The binder covered a surface of the KANL3/Tex30 alpha/beta hydrolase-like domain-containing protein from Actinomycetota made up of an exposed strand edge, a largely hydrophobic helix and neighbouring proline-rich loops. This 79-residue minibinder laid its first helix against the target's helix, paired its second strand with the target's strand, and extended a loop over the rest. All complexes were modelled, and their binding outcomes were predicted rather than measured.

Target sequence: MILLSYPLHPPGKPERLRVEHWPDLAVPTLFVNGDRDPFGTPEELDAHIGTIAGPTRVHWLVGQRHDPKPECDDEIIEVVGSFLAGL

Starting binder sequence: MSERELEELLLEALRAGLRRARSLPPGTKVVIELNRPNRPTIRIEIEFVAPDDPSPDEGEIEEERDGPIRVRRRRYRPQ

Each trial was compared with the parent sequence, the best design up to that point.

## Trial 1: Helix and strand glutamates

Together, E7I and E45Q were predicted to strengthen binding, and both entered the parent sequence. Glu7 had only grazed target Leu84, whereas Ile7 packed against it, plausibly a better hydrophobic match. Gln45 kept the backbone hydrogen bonds to target Ile2 and Leu4 and the contact with Leu3.

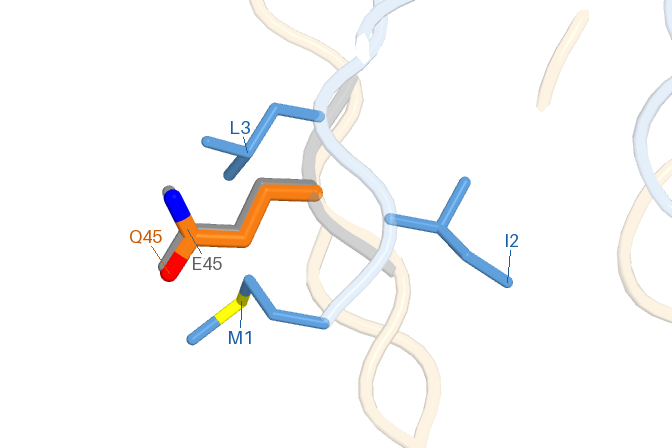
E45Q beside target Met1, Ile2 and Leu3, with the old side chain gray, the new one orange and target residues blue. These views use one predicted model apiece and draw its polar contacts as dashes; the description keeps to bonds found in a majority of the models.

## Trial 2: Aromatics at 14 and 45

L14Y with Q45F was predicted to weaken binding greatly. Leu14 had rested on target Ile77 and Val80, and Gln45 had paired with the target's strand, but the variant could not be placed reliably. Tyrosine may have been too bulky between the helices, though Phe45 could also have been responsible.

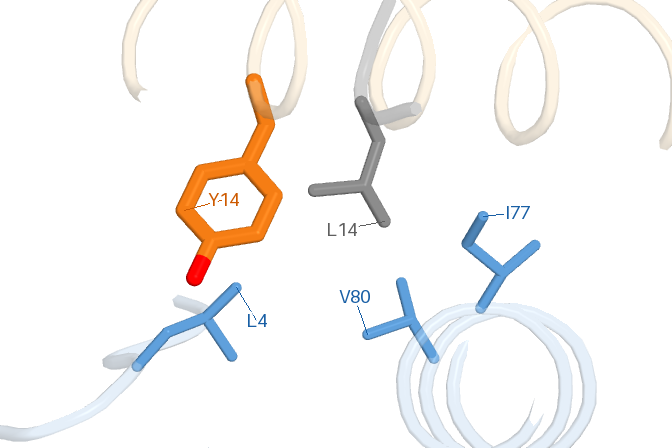
L14Y, overlaid on the parent's pose, near target Leu4, Ile77 and Val80.

## Trial 3: Loop positions 48 and 52

Predicted binding was essentially unchanged by F48Q and D52E, and neither was kept. Gln48 preserved phenylalanine's contact with target Pro68 but lost Ser5. Glu52, like the aspartate, only brushed the target's loops.

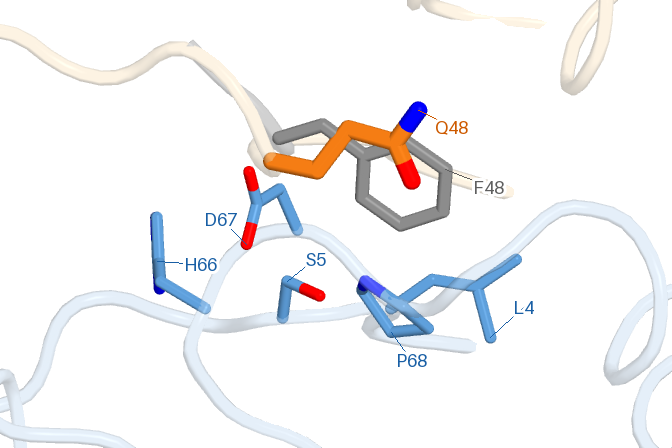
F48Q among target Leu4, Ser5, His66, Asp67 and Pro68.

## Trial 4: Polar side chains at 42 and 50

The pair I42E and A50T was predicted to weaken binding sharply. Glu42 lost isoleucine's packing on target Leu84, and Thr50 barely reached His66, where alanine had nestled against target Pro7, Phe39 and His66. The binder shifted, suggesting that one or both nonpolar contacts had helped to seat it.

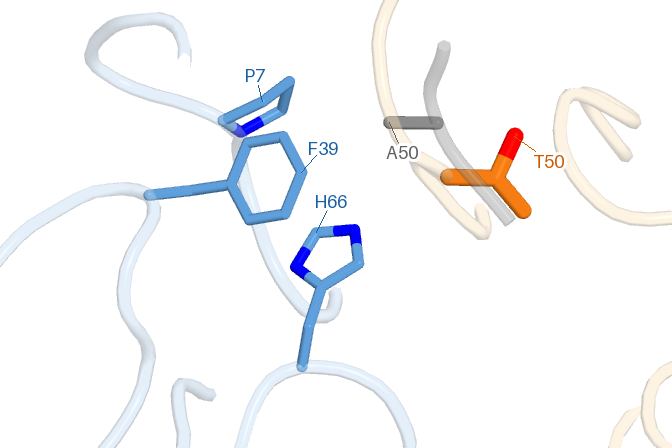
A50T near target Pro7, Phe39 and His66.

## Trial 5: Positions 15 and 45

R15Q and Q45M left predicted binding about the same and were set aside. Gln15 still packed on target Ile77 but gave up the salt bridge to Asp74, while Met45 retained the strand pairing and added target Met1. The salt bridge appeared dispensable, unless the new contact offset its loss.

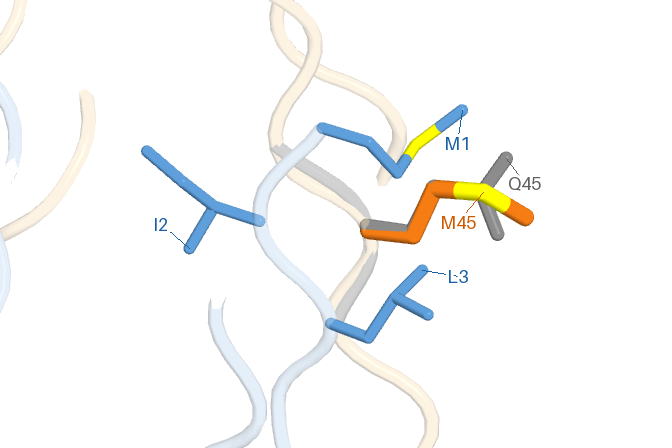
Q45M beside target Met1, Ile2 and Leu3.

## Trial 6: Helix arginines

Combining R15A with R22W was predicted to weaken binding severely. Ala15 lost the bridge to target Asp74 and most contact with Ile77. Arg22 had hydrogen-bonded to the backbone of target Pro68 and Lys69, packed on Pro70 and paired with Asp73; tryptophan merely lay against Pro68. Since losing the Asp74 bridge had been tolerated, this network was the likelier cause.

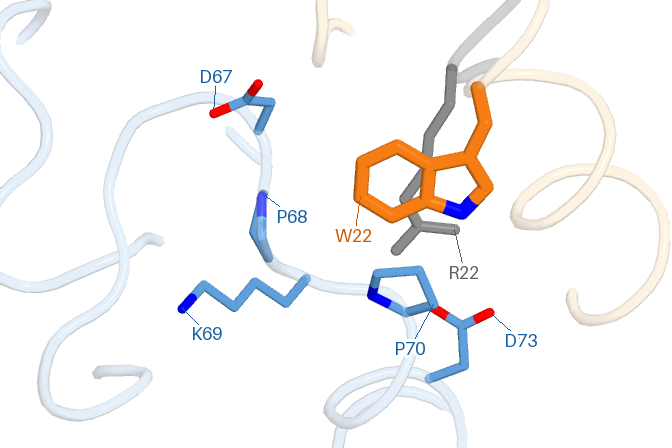
R22W near target Asp67, Pro68, Lys69, Pro70 and Asp73.

## Trial 7: Positions 11 and 48

L11F and F48T were together predicted to weaken binding. Phe11 met target Ile77 and Gly81 as leucine had, but binder Ile7 and Leu18 lost helix contacts, perhaps displaced by the ring. Thr48 lost target Ser5 and Pro68 and only skimmed His66. Either substitution could have carried the cost.

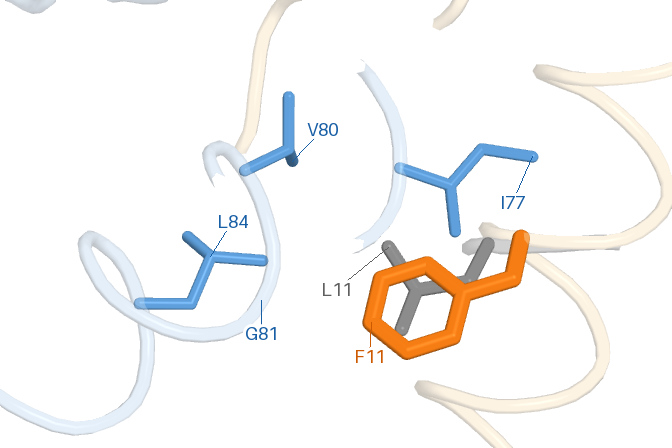
L11F against target Ile77, Val80, Gly81 and Leu84.

## Trial 8: Strand positions 43 and 44

R43W with I44V made little difference to predicted binding, so the parent sequence stood. Trp43 kept the packing on target Met1 and the backbone bond to Ile2, and the smaller Val44 still reached target Ile2 and Leu4.

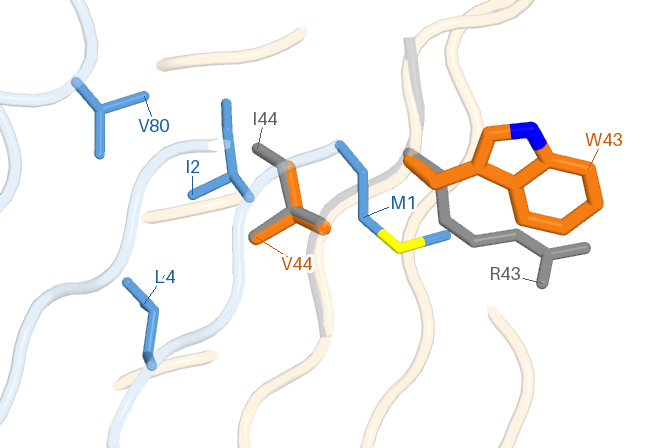
R43W and I44V with target Met1, Ile2, Leu4 and Val80.

## Trial 9: Loop positions 49 and 54

V49K and P54L were predicted to strengthen binding and were carried forward. Position 49 made no lasting contact before or after. Leu54 kept proline's contacts with target Pro7, Pro10 and Arg18 and added His9 and Phe39. Target Arg18 also lost both an unfavourable neighbour, binder Lys29, and its salt bridge with binder Glu47. The broader packing may have helped, but was not tested alone.

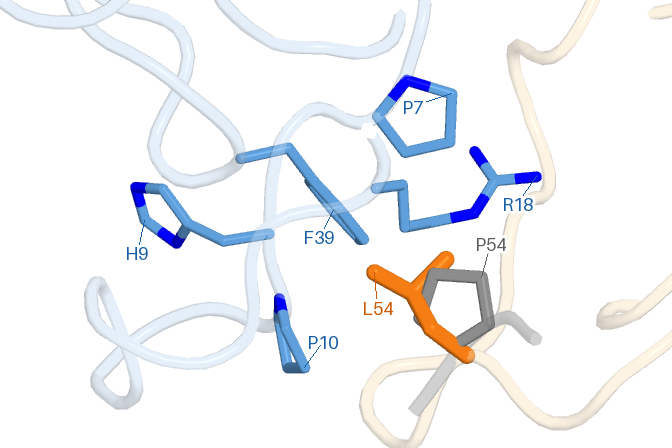
P54L among target Pro7, His9, Pro10, Arg18 and Phe39.

## Trial 10: Loop positions 47 and 54

E47D and the reversion L54P barely altered predicted binding and were not adopted. Asp47 preserved glutamate's backbone bonds to target Leu4 and His66 and its packing on Pro7. Pro54 retained only target Pro7 and Arg18, casting doubt on how much leucine's wider reach had contributed.

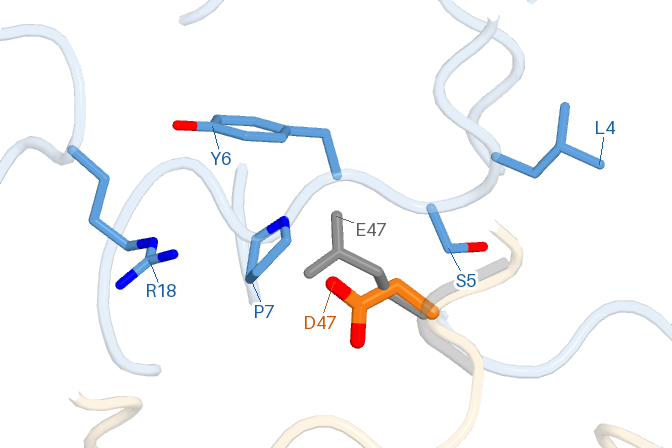
E47D near target Leu4, Ser5, Tyr6, Pro7 and Arg18.

## Trial 11: Helix positions 14 and 22

L14I together with R22P was predicted to weaken binding drastically, and no dependable complex emerged. Proline could not reproduce arginine's bonds to target Pro68, Lys69 and Asp73, and branched isoleucine may have fitted Ile77 and Val80 less well than leucine.

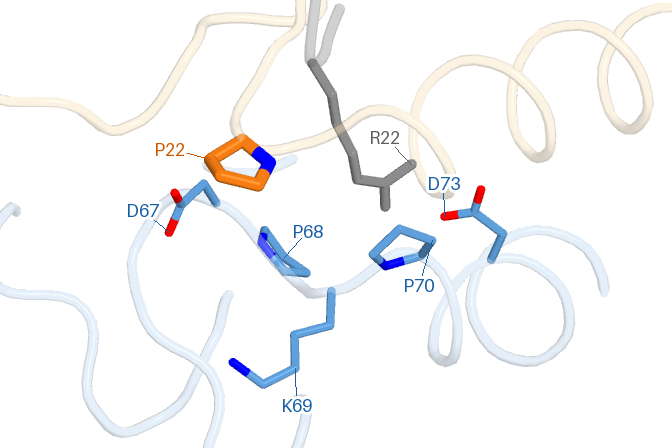
R22P, overlaid on the parent's pose, near target Asp67, Pro68, Lys69, Pro70 and Asp73.

## Trial 12: Positions 19 and 54

Predicted binding held steady with R19P and L54M, and the parent sequence was retained. Pro19, like arginine, only grazed target Asp73. Met54 reproduced leucine's contacts with target Pro7, His9, Pro10, Arg18 and Phe39, as might be expected of a similarly sized nonpolar chain.

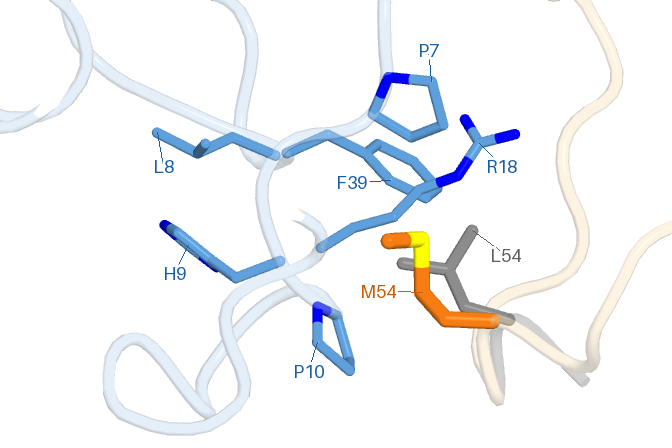
L54M among target Pro7, Leu8, His9, Pro10, Arg18 and Phe39.

## Trial 13: Positions 43 and 50

R43L and A50F were predicted to weaken binding. Leu43 kept arginine's contacts with target Met1 and Ile2. Phe50 added target Arg18 to alanine's contacts, but binder Leu54 lost target Pro7 and Phe39, suggesting that the ring crowded a site they shared.

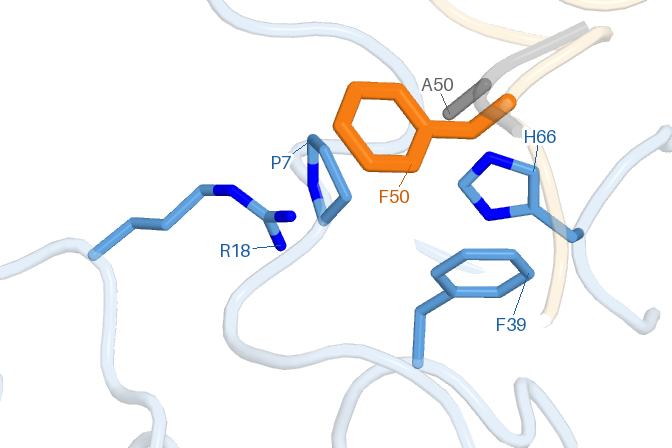
A50F near target Pro7, Arg18, Phe39 and His66.

## Trial 14: Alanines at 19 and 52

R19A and D52A had no appreciable effect on predicted binding and were dropped. Ala19 lost a marginal contact with target Asp73, while Ala52 still brushed target Pro10, Pro11 and Phe39. Neither charge seemed to matter much.

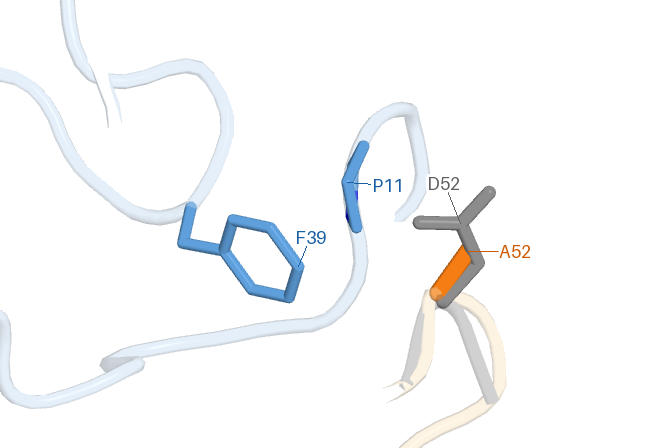
D52A near target Pro11 and Phe39.

## Trial 15: Positions 11 and 45

With L11M and Q45V, predicted binding stayed level, and the parent sequence remained. Flexible Met11 matched leucine's packing on target Ile77, Val80 and Gly81. Val45 maintained the strand pairing, consistent with bonds made by the backbone.

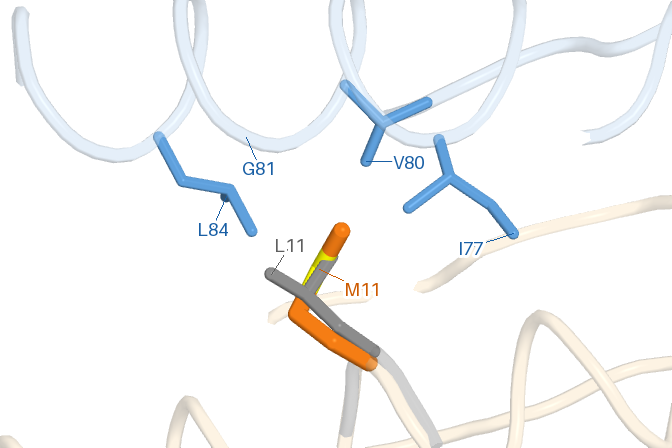
L11M against target Ile77, Val80, Gly81 and Leu84.

## Trial 16: Positions 42 and 52

I42F with D52G left predicted binding much as before, and neither was retained. Phe42 kept target Leu84 and added Leu87 without evident benefit. Gly52 stayed in slight contact with the same target loops as aspartate.

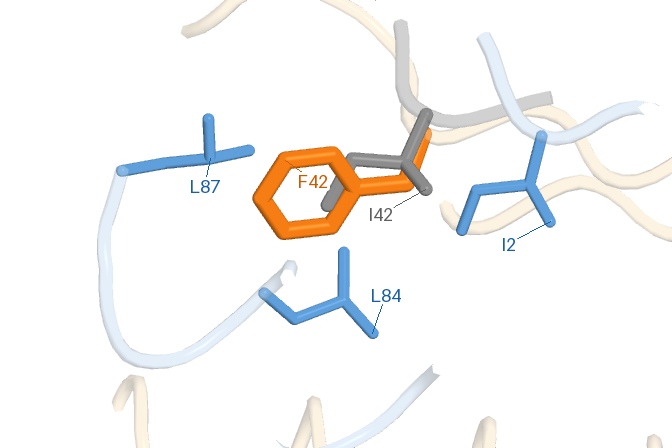
I42F beside target Ile2, Leu84 and Leu87.

## Trial 17: Strand positions 43 and 58

R43E and E58F were predicted to strengthen binding, and both joined the parent sequence. Glu43 made the same contacts with target Met1 and Ile2 as arginine, and position 58, on the third strand, made no stable contact in either form. The contacts did not explain the gain.

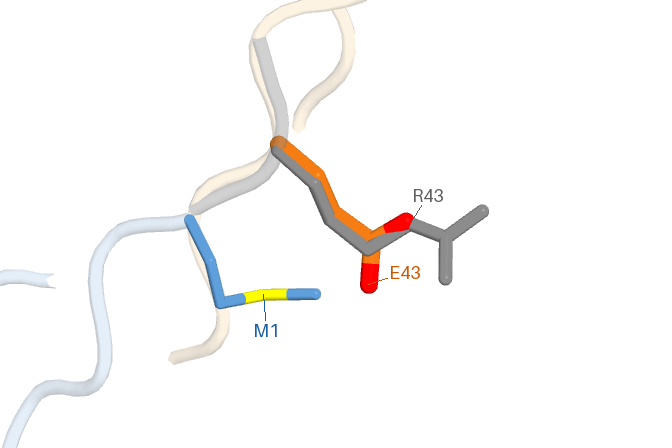
R43E beside target Met1.

## Trial 18: Positions 30 and 48

The substitutions V30I and F48A were predicted to weaken binding and were not kept. Position 30, on the first strand, stayed off the interface. Ala48 retained target Asp67 but lost Ser5 and Pro68, the probable cost, despite a new salt bridge from binder Lys49 to target Asp67.

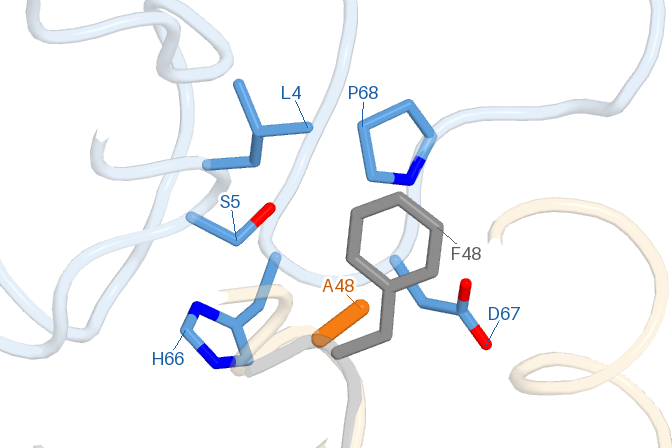
F48A among target Leu4, Ser5, His66, Asp67 and Pro68.

## What the predictions favoured

The best design came from trial 17 and carried E7I, R43E, E45Q, V49K, P54L and E58F. It was predicted to bind far more strongly than the starting design, with a confidently modelled interface.

Final binder sequence: MSERELIELLLEALRAGLRRARSLPPGTKVVIELNRPNRPTIEIQIEFKAPDDLSPDFGEIEEERDGPIRVRRRRYRPQ

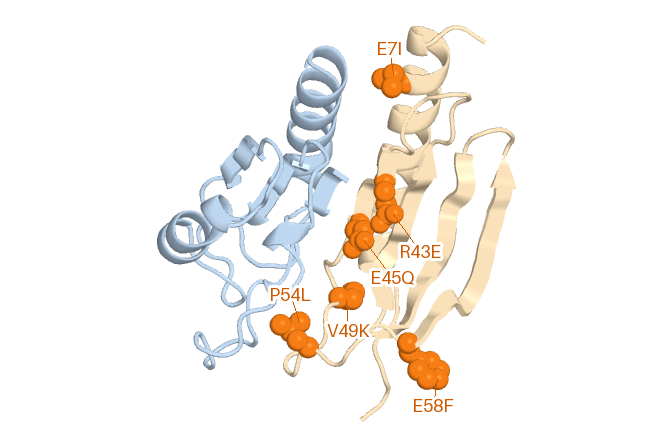
The final complex, with the target pale blue, the binder pale orange and side chains differing from the start as orange spheres.

Because substitutions came in pairs, preferences at single positions remained inferences. Against target Ile77, Val80, Gly81 and Leu84, the predictions favoured aliphatic side chains at binder positions 7, 11, 14 and 18, particularly leucine at 14, and a hydrophobic residue at 42. Arg22 appeared to anchor the helix through target Asp73 and the nearby backbone.

Along target Ile2 to Leu4, backbone pairing allowed varied side chains at binder positions 43 and 45, with isoleucine or valine at 44. The binder's loop fared best with alanine at 50 and a side chain at 48 able to reach target Pro68. Leucine or methionine suited 54, though proline was tolerated.

The changes to avoid, on these predictions, were replacing Arg22, placing aromatics at 11 or 14, introducing a charge at 42, shortening the side chain at 48 to alanine or threonine, and enlarging Ala50.